# Designing a minibinder for an LppX_LprAFG lipoprotein

An arginine stands out on the surface of this LppX_LprAFG lipoprotein from a Geodermatophilaceae bacterium, offering a 90-residue minibinder both a positive charge and a long flank to pack against. All structures and outcomes here come from computation, and none from experiment.

Target: MRVPRSRLLPLLLAAGLLVTGCGGDDPNADRSPGDEITADEAQVLADVLHRNVEKGGADVTVTAQYAEEALLTMTGSIDFTTKTGTLDTTTVFETGQPEEVRTIYFSSDRLVIGNVPGLTDALSAAGREGVQYLRSDLNQQGRLVDNIVGMLIRLTADEADDPDNLLAAGYTWEGAGRIDSVLTNTFSHGAAAISIGVEDDLLYQFTAPPPDNTFPVQITLGNHSPHEIAFPPEEQIADAAAYPEIAAQFGF

Starting binder: MKKKFKDMSFEEFMELLEKEYEKEFKEFEKKFKSMSPEERKKEQKEALQRLFKFANEYADANGSLETLLSLPVEMPELYKEFTKRAKKLE

Co-folded model of the target and the binder:
């Protein structure tokens, strides 16, 4: 060990030392999963949902393995400033039934759903040529998709939380990891967990069960930046309430 | 909901939610003996769905990390308590 000049030891690599110096700089060296959050971490957490608004939007991936051996996958984007987004969804069933696919556009109070096999033909047969989507109210206590949209639109806040409340609430640090190559810390409260980027303090993952279920829904965010959400033209959309038999046939 | 949800702290909301929970359970209890087992299951599900809707309306009006992380803990506990109390009526 070179006393004075070794001080420029970036070195930990050059000589397998790295053996060492880094350990002293690791902010988590003395931590175990389940440890209380720090005051600095409470401040990061307090700002995280507002930071989503400041970034404008994100890419979204959702996965949920739920009852009846089904896997739901969604990909798309969200605009946190308007609480709007779009998702392409696929449900794969281990029971062997055909995959279900849909394209969803959402706002805080509406779903617009299309790309459903047979829907356009049924609407055309009912006299609505060129209509490709049905619009319904968002019912967060209904379908799993509606529950998940509700979870997505809550990943935003107009103001920061109070960090003192977060310190008092018993949130815990669960460890460092990587999500899509981003170094993160994961924090939890009960069955809910969030993963925050170490370098940018952004939200990369939120995991929680839906309100009346025990399976986790996992939401992953990336590419935090403004996202433009273009809904289909109104002439391509019909209200599901105006076509109750078609709505019922396709699960609306 | 005389006080608007957006002006209500999470602690204030949890007090209100507890009142709504007790109201729902009392209505369930009044009808318990007149219901079949299948009707009891349906009524419990509907009562809990009304409580979930109530909590979701608060969460939508009051965006915060406290709300986002706490409701997934609190709502399943209400479900468990309702179920436990309902079994004691049998």
């Amino acid at each position: 060990m070179r006393v004075p000049r070794s001080r420029l030891l970036p070195l930990l690599l050059a000589a397998g030392l790295l053996v060492t110096g880094c350990g002293g700089d690791d902010p988590n060296a003395d931590r175990s999963p389940g440890d209380e959050i720090t005051a600095d971490e409470a401040q990061v957490l307090a700002d995280v949902l507002h930071r989503n608004v400041e970034k404008g939007g994100a890419d979204v991936t959702v996965t949920a393995q739920y009852a009846e051996e089904a896997l739901l996958t969604m990909t798309g984007s969200i605009d946190f400033t308007t609480k709007t987004g779009t998702l392409d969804t696929t449900t794969v069933f281990e029971t062997g039934q055909p995959e279900e696919v849909r394209t969803i556009y959402f706002s805080s109070d509406r779903l617009v759903i299309g790309n459903v096999p047979g829907l356009t033909d049924a609407l055309s047969a009912a006299g609505r040529e060129g209509v490709q989507y049905l619009r319904s109210d968002l019912n967060q206590q209904g379908r799993l998709v509606d529950n998940i949209v509700g979870m997505l639109i809550r990943l935003t806040a107009d103001e920061a939380d109070d960090p003192d409340n977060l310190l008092a609430a018993g949130y815990t640090w669960e460890g460092a990891g990587r999500i899509d190559s981003v170094l993160t810390n994961t924090f939890s409260h009960g069955a809910a967990a969030i993963s925050i980027g170490v370098e940018d303090d952004l939200l990369y993952q939120f995991t929680a069960p839906p309100p009346d279920n025990t399976f986790p829904v996992q939401i992953t965010l990336g590419n935090h930046s403004p996202h433009e959400i273009a809904f289909p033209p109104e002439e391509q959309i019909a209200d599901a309430a105006a076509y109750p038999e078609i709505a019922a046939q396709f699960g609306f | 909901m005389k006080k608007k949800f957006k002006d209500m702290s999470f602690e204030e909301f949890m007090e209100l939610l507890e009142k709504e929970y007790e109201k729902e359970f009392k209505e369930f209890e009044k009808k318990f003996k007149s219901m079949s087992p299948e009707e009891r299951k349906k009524e419990q599900k509907e009562a809990l769905q009304r409580l979930f809707k109530f909590a979701n309306e608060y969460a939508d009006a009051n965006g915060s990390l406290e709300t986002l992380l706490s409701l997934p803990v609190e709502m399943p506990e209400l479900y468990k308590e309702f179920t436990k109390r309902a079994k004691k009526l049998e």

That arginine is target R154. Substitutions are always in the binder, and each trial is compared with the baseline, the best design so far.

## The loop and the start of helix 4

Trial 1: what do S64W and S70Q do?

Prediction: The modelled interface deteriorates sharply. S64, in the loop, grazes target L49, A157 and D161, while S70 grazes target Y171 and H189. The variant has no reliable pose, so crowding by the larger side chains is only a guess.

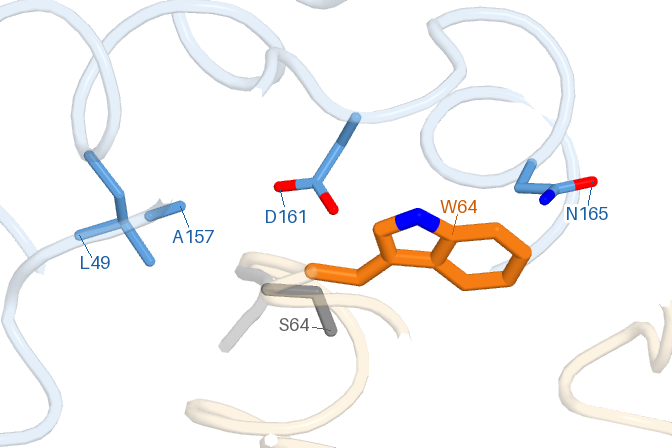
S64W near target L49, A157 and D161, with the old side chain gray, the new one orange and target residues blue. These views use one predicted model apiece and draw its polar contacts as dashes; the text follows the consensus of the predictions, so the two can differ.

Trial 2: how do N56W and L69M compare?

Prediction: The modelled interaction is about as strong, and the baseline stays. In helix 3, W56 trades a hydrogen bond to target R154 and packing on Q140 for contact with P211. M69 keeps leucine's contacts with target Y171, A192, I194 and F206, adding H189 and A193. Gains and losses may cancel.

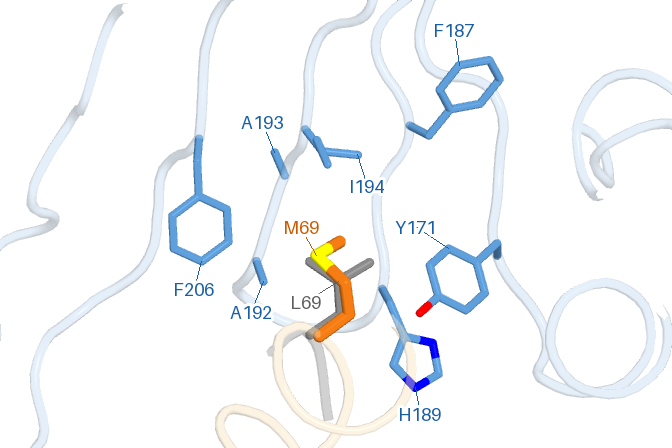
L69M among target Y171, A192, I194 and F206.

Trial 3: what follows from L68H and P72D?

Prediction: The binder is far less likely to bind, by the model, and finds no dependable pose. L68 normally rests against target L49, R154, L155 and F206, and P72 against target A208. Polar replacements may be costly to bury on this largely nonpolar surface.

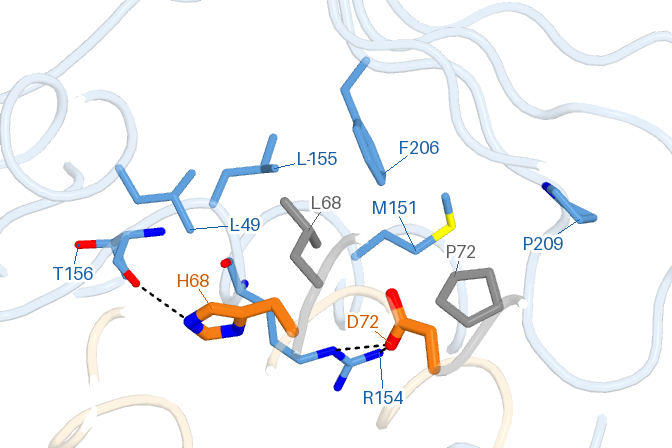
L68H and P72D near target L49, R154, L155 and F206.

Trial 4: what about S64E with L69P?

Prediction: The pair is expected to hurt badly, and the model cannot place the binder reliably. Proline could distort helix 4 while removing leucine's packing on target I194 and F206. Glutamate might also repel target D161.

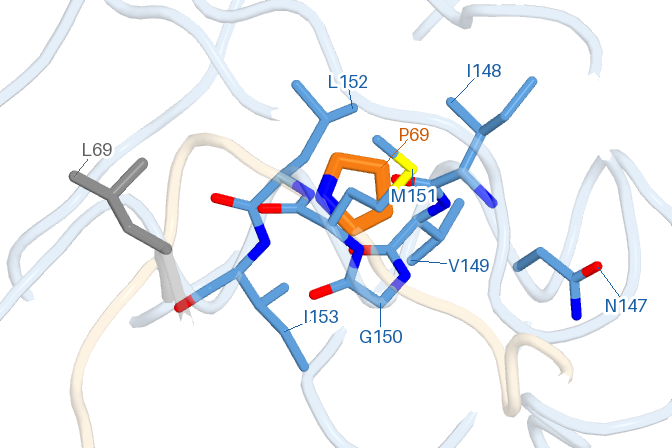
L69P, with the variant laid onto the earlier design's pose and target N147 through I153 drawn.

## Around the arginine

Trial 5: how do N56L and D60P fare?

Prediction: The modelled interaction gets much weaker, with no trustworthy pose. In the baseline, N56 hydrogen-bonds to target R154, while D60 forms a salt bridge with it and hydrogen-bonds to target Q140. Neither new side chain can make these bonds, and proline may disturb helix 3.

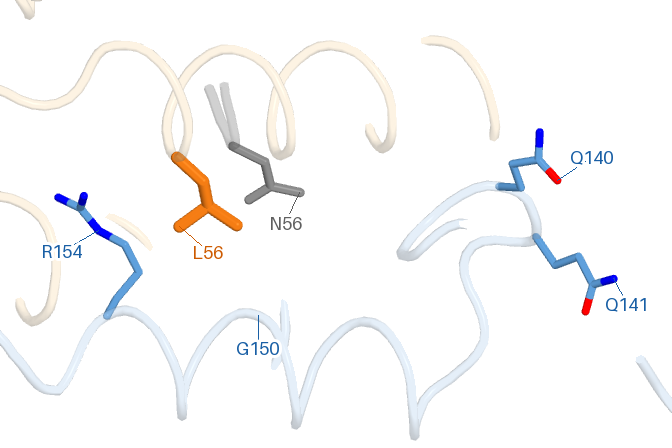
N56L beside target Q140, Q141 and R154.

Trial 6: what happens with F54M and L68V?

Prediction: The variant is predicted to bind much more weakly. Position 54 has no steady target contact either way. V68 keeps target R154 and F206 but loses L49 and L155, suggesting that valine is too short.

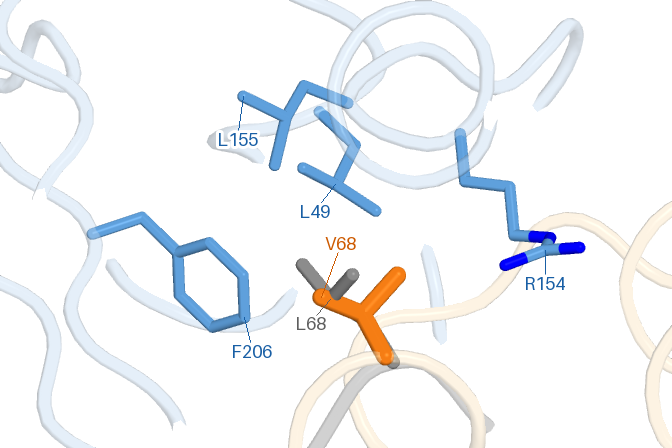
L68V beside target L49, R154, L155 and F206.

## Along helix 4 and its neighbours

Trial 7: what do P72N and P76A do?

Prediction: The modelled interface improves, and both substitutions enter the baseline. P72 packs on target A208, whereas N72 only brushes M151, A208 and P209. A76 packs on target P209, where P76 merely grazed P211. Removing two prolines may let the helix settle better, though neither change is tested alone.

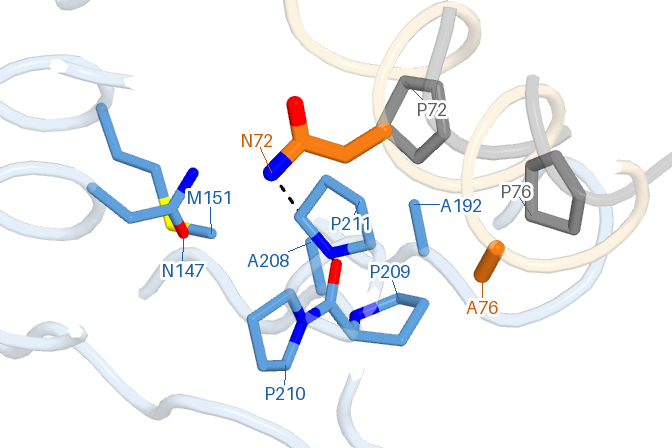
P72N and P76A near target M151, A208, P209 and P211.

Trial 8: how do A59S and V73T compare?

Prediction: These substitutions are expected to hurt. S59 loses most of alanine's packing on target R154. T73 hydrogen-bonds to the backbone of target H189 and meets G190, but gives up valine's contacts with target A191, A192 and P209. The new bond apparently cannot repay the lost packing.

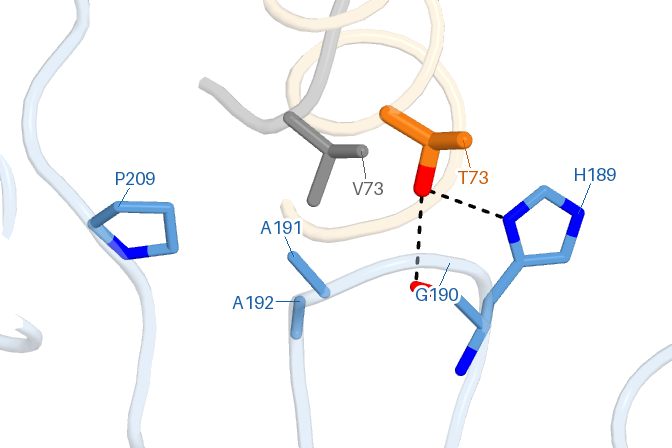
V73T near target H189, A191, A192 and P209.

Trial 9: what follows from L69F and Y79R?

Prediction: The binder is less likely to bind, by the model. F69 retains target Y171, I194 and F206 and adds S188, H189, A192 and A193. R79, like the tyrosine, packs on target D212. These contacts do not explain the decline.

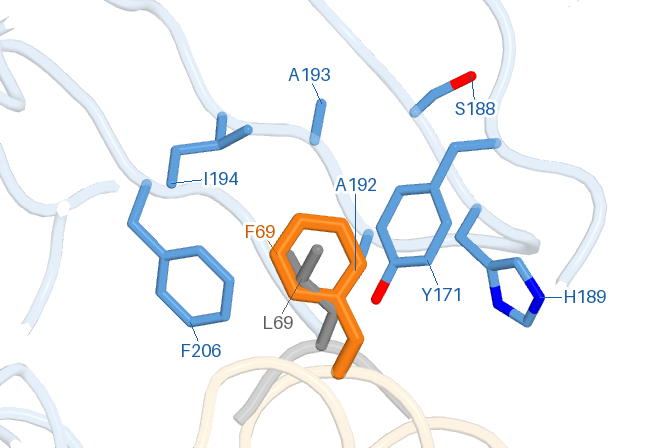
L69F among target Y171, H189, I194 and F206.

Trial 10: what about K53Y with K80F?

Prediction: The modelled interface deteriorates greatly. Y53 loses lysine's packing on target Q141, and position 80 has no steady contact either way. Binder L69 also leaves target I194, but the size of the drop is hard to explain.

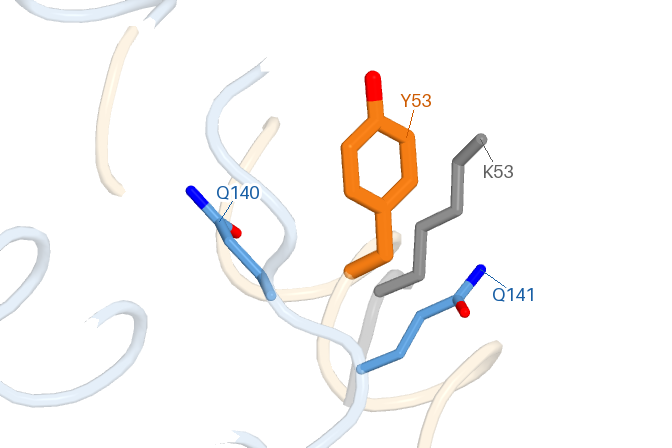
K53Y near target Q140 and Q141.

Trial 11: how do E66A and L68I fare?

Prediction: Much weaker binding is predicted. A66 packs on target L166, where glutamate only skimmed D161 and Y171. I68 keeps target R154 but loses L49, L155 and F206, and binder L65 loses its backbone hydrogen bond to target D161. Isoleucine matches leucine in size, so its earlier branching may be the trouble.

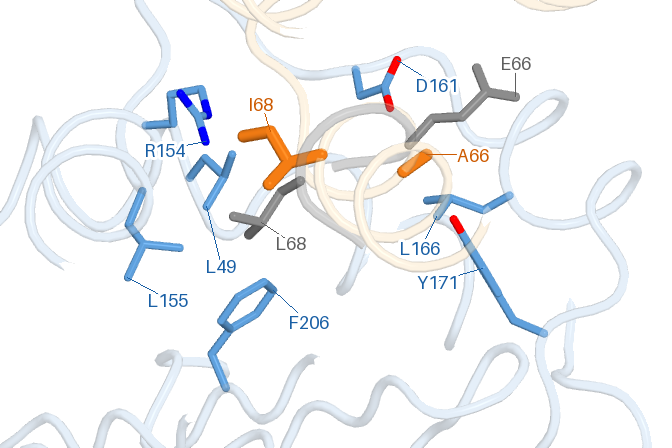
L68I and E66A near target L49, R154, D161, L166 and F206.

Trial 12: what happens with L68H and A76M?

Prediction: The pair is expected to hurt severely, leaving no credible pose. Histidine again replaces the leucine against target L155 and F206, which makes it a suspect, but methionine could also crowd target P209, where A76 rests.

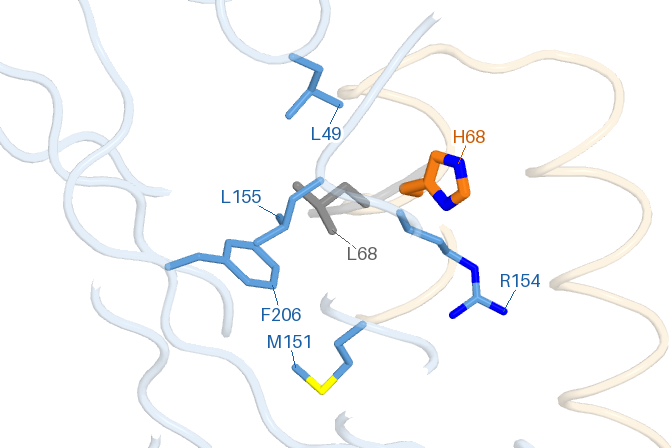
L68H near target L49, R154, L155 and F206.

## The loop and its flanking helices

Trial 13: what do G63S and M75K do?

Prediction: The variant is predicted to bind more tightly and becomes the baseline. S63 packs on target A157, which glycine hardly reached. K75 gives up methionine's packing on target P211 and sits near the like charge of R154, which looks unfavorable. However, binder L69 gains target H189, and binder N72 now packs on target M151 and A208. Closer seating of helix 4 may outweigh the repulsion.

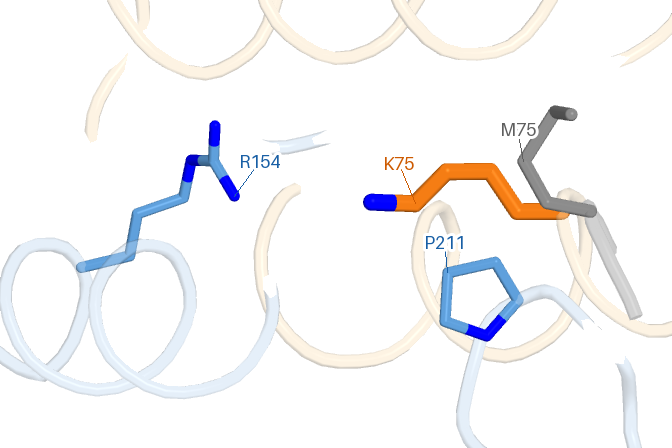
M75K near target R154 and P211.

Trial 14: how do N56L and L65M compare?

Prediction: The modelled interaction becomes far weaker. M65 keeps leucine's contacts with target L45, L49, L166, Y171 and I194. L56 packs on target Q140 and Q141 but loses the hydrogen bonds to Q141 and R154. That loss may contribute, although N56W, paired with L69M, was tolerated earlier.

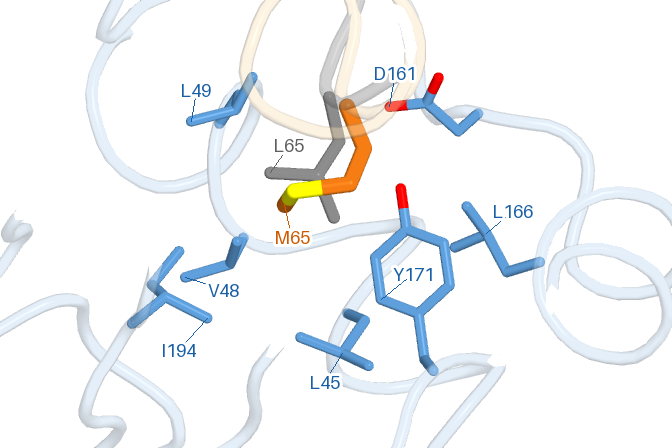
L65M among target L45, L49, L166, Y171 and I194.

Trial 15: what about E66D with A76G?

Prediction: The binder is much less likely to bind, by the model. D66 gains hydrogen bonds to target Y171 and, through backbone, D161, but brings its negative charge close to D161. G76 loses alanine's packing on target P209 and N213 and may loosen the helix. Binder N56 and D60 also lose their hold on target Q140.

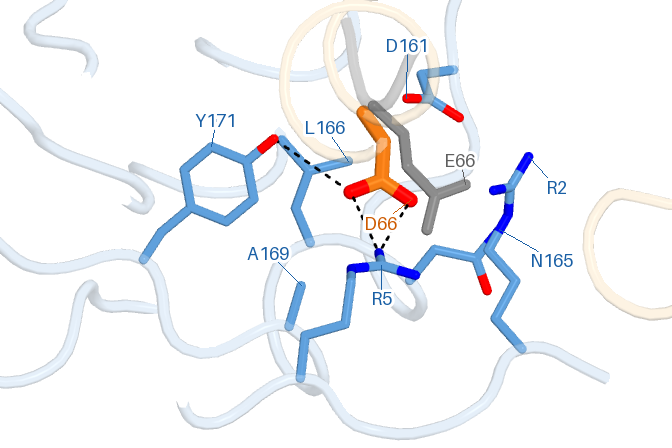
E66D near target D161 and Y171.

## What this target wants

The best design comes from trial 13 and carries G63S, P72N, M75K and P76A. Its modelled interface is confident and much improved over the start.

Final binder: MKKKFKDMSFEEFMELLEKEYEKEFKEFEKKFKSMSPEERKKEQKEALQRLFKFANEYADANSSLETLLSLNVEKAELYKEFTKRAKKLE

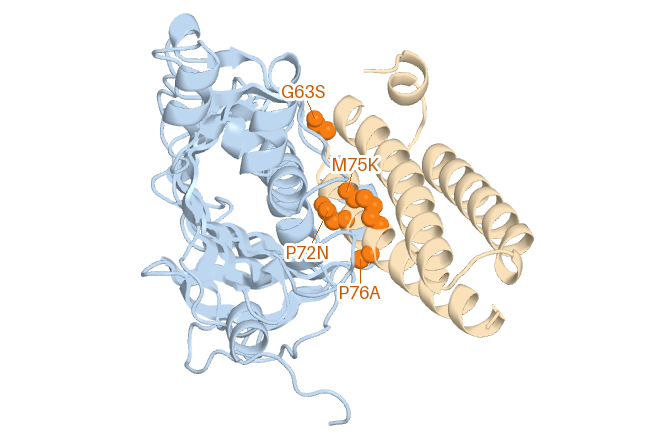
The final complex, with the target pale blue, the binder pale orange and side chains that differ from the start as orange spheres.

Because substitutions came in pairs, single-position lessons are inferences. The predictions favor a nonpolar core of binder L65, L68 and L69 against target L45, L49, L155, I194 and F206. Leucine looks especially important at 68, while methionine appears tolerable at 69.

Around that core, they favor polar N56 and acidic D60 facing target Q140, Q141 and R154, with F52 and K53 packing on Q141. Compact nonpolar side chains suit binder positions 59, 73 and 76. S63 with K75, and N72 with A76, earn their places as pairs.

The predictions argue against prolines within the contacting helices, histidine or beta-branched residues at 68, and trading close packing for an extra hydrogen bond.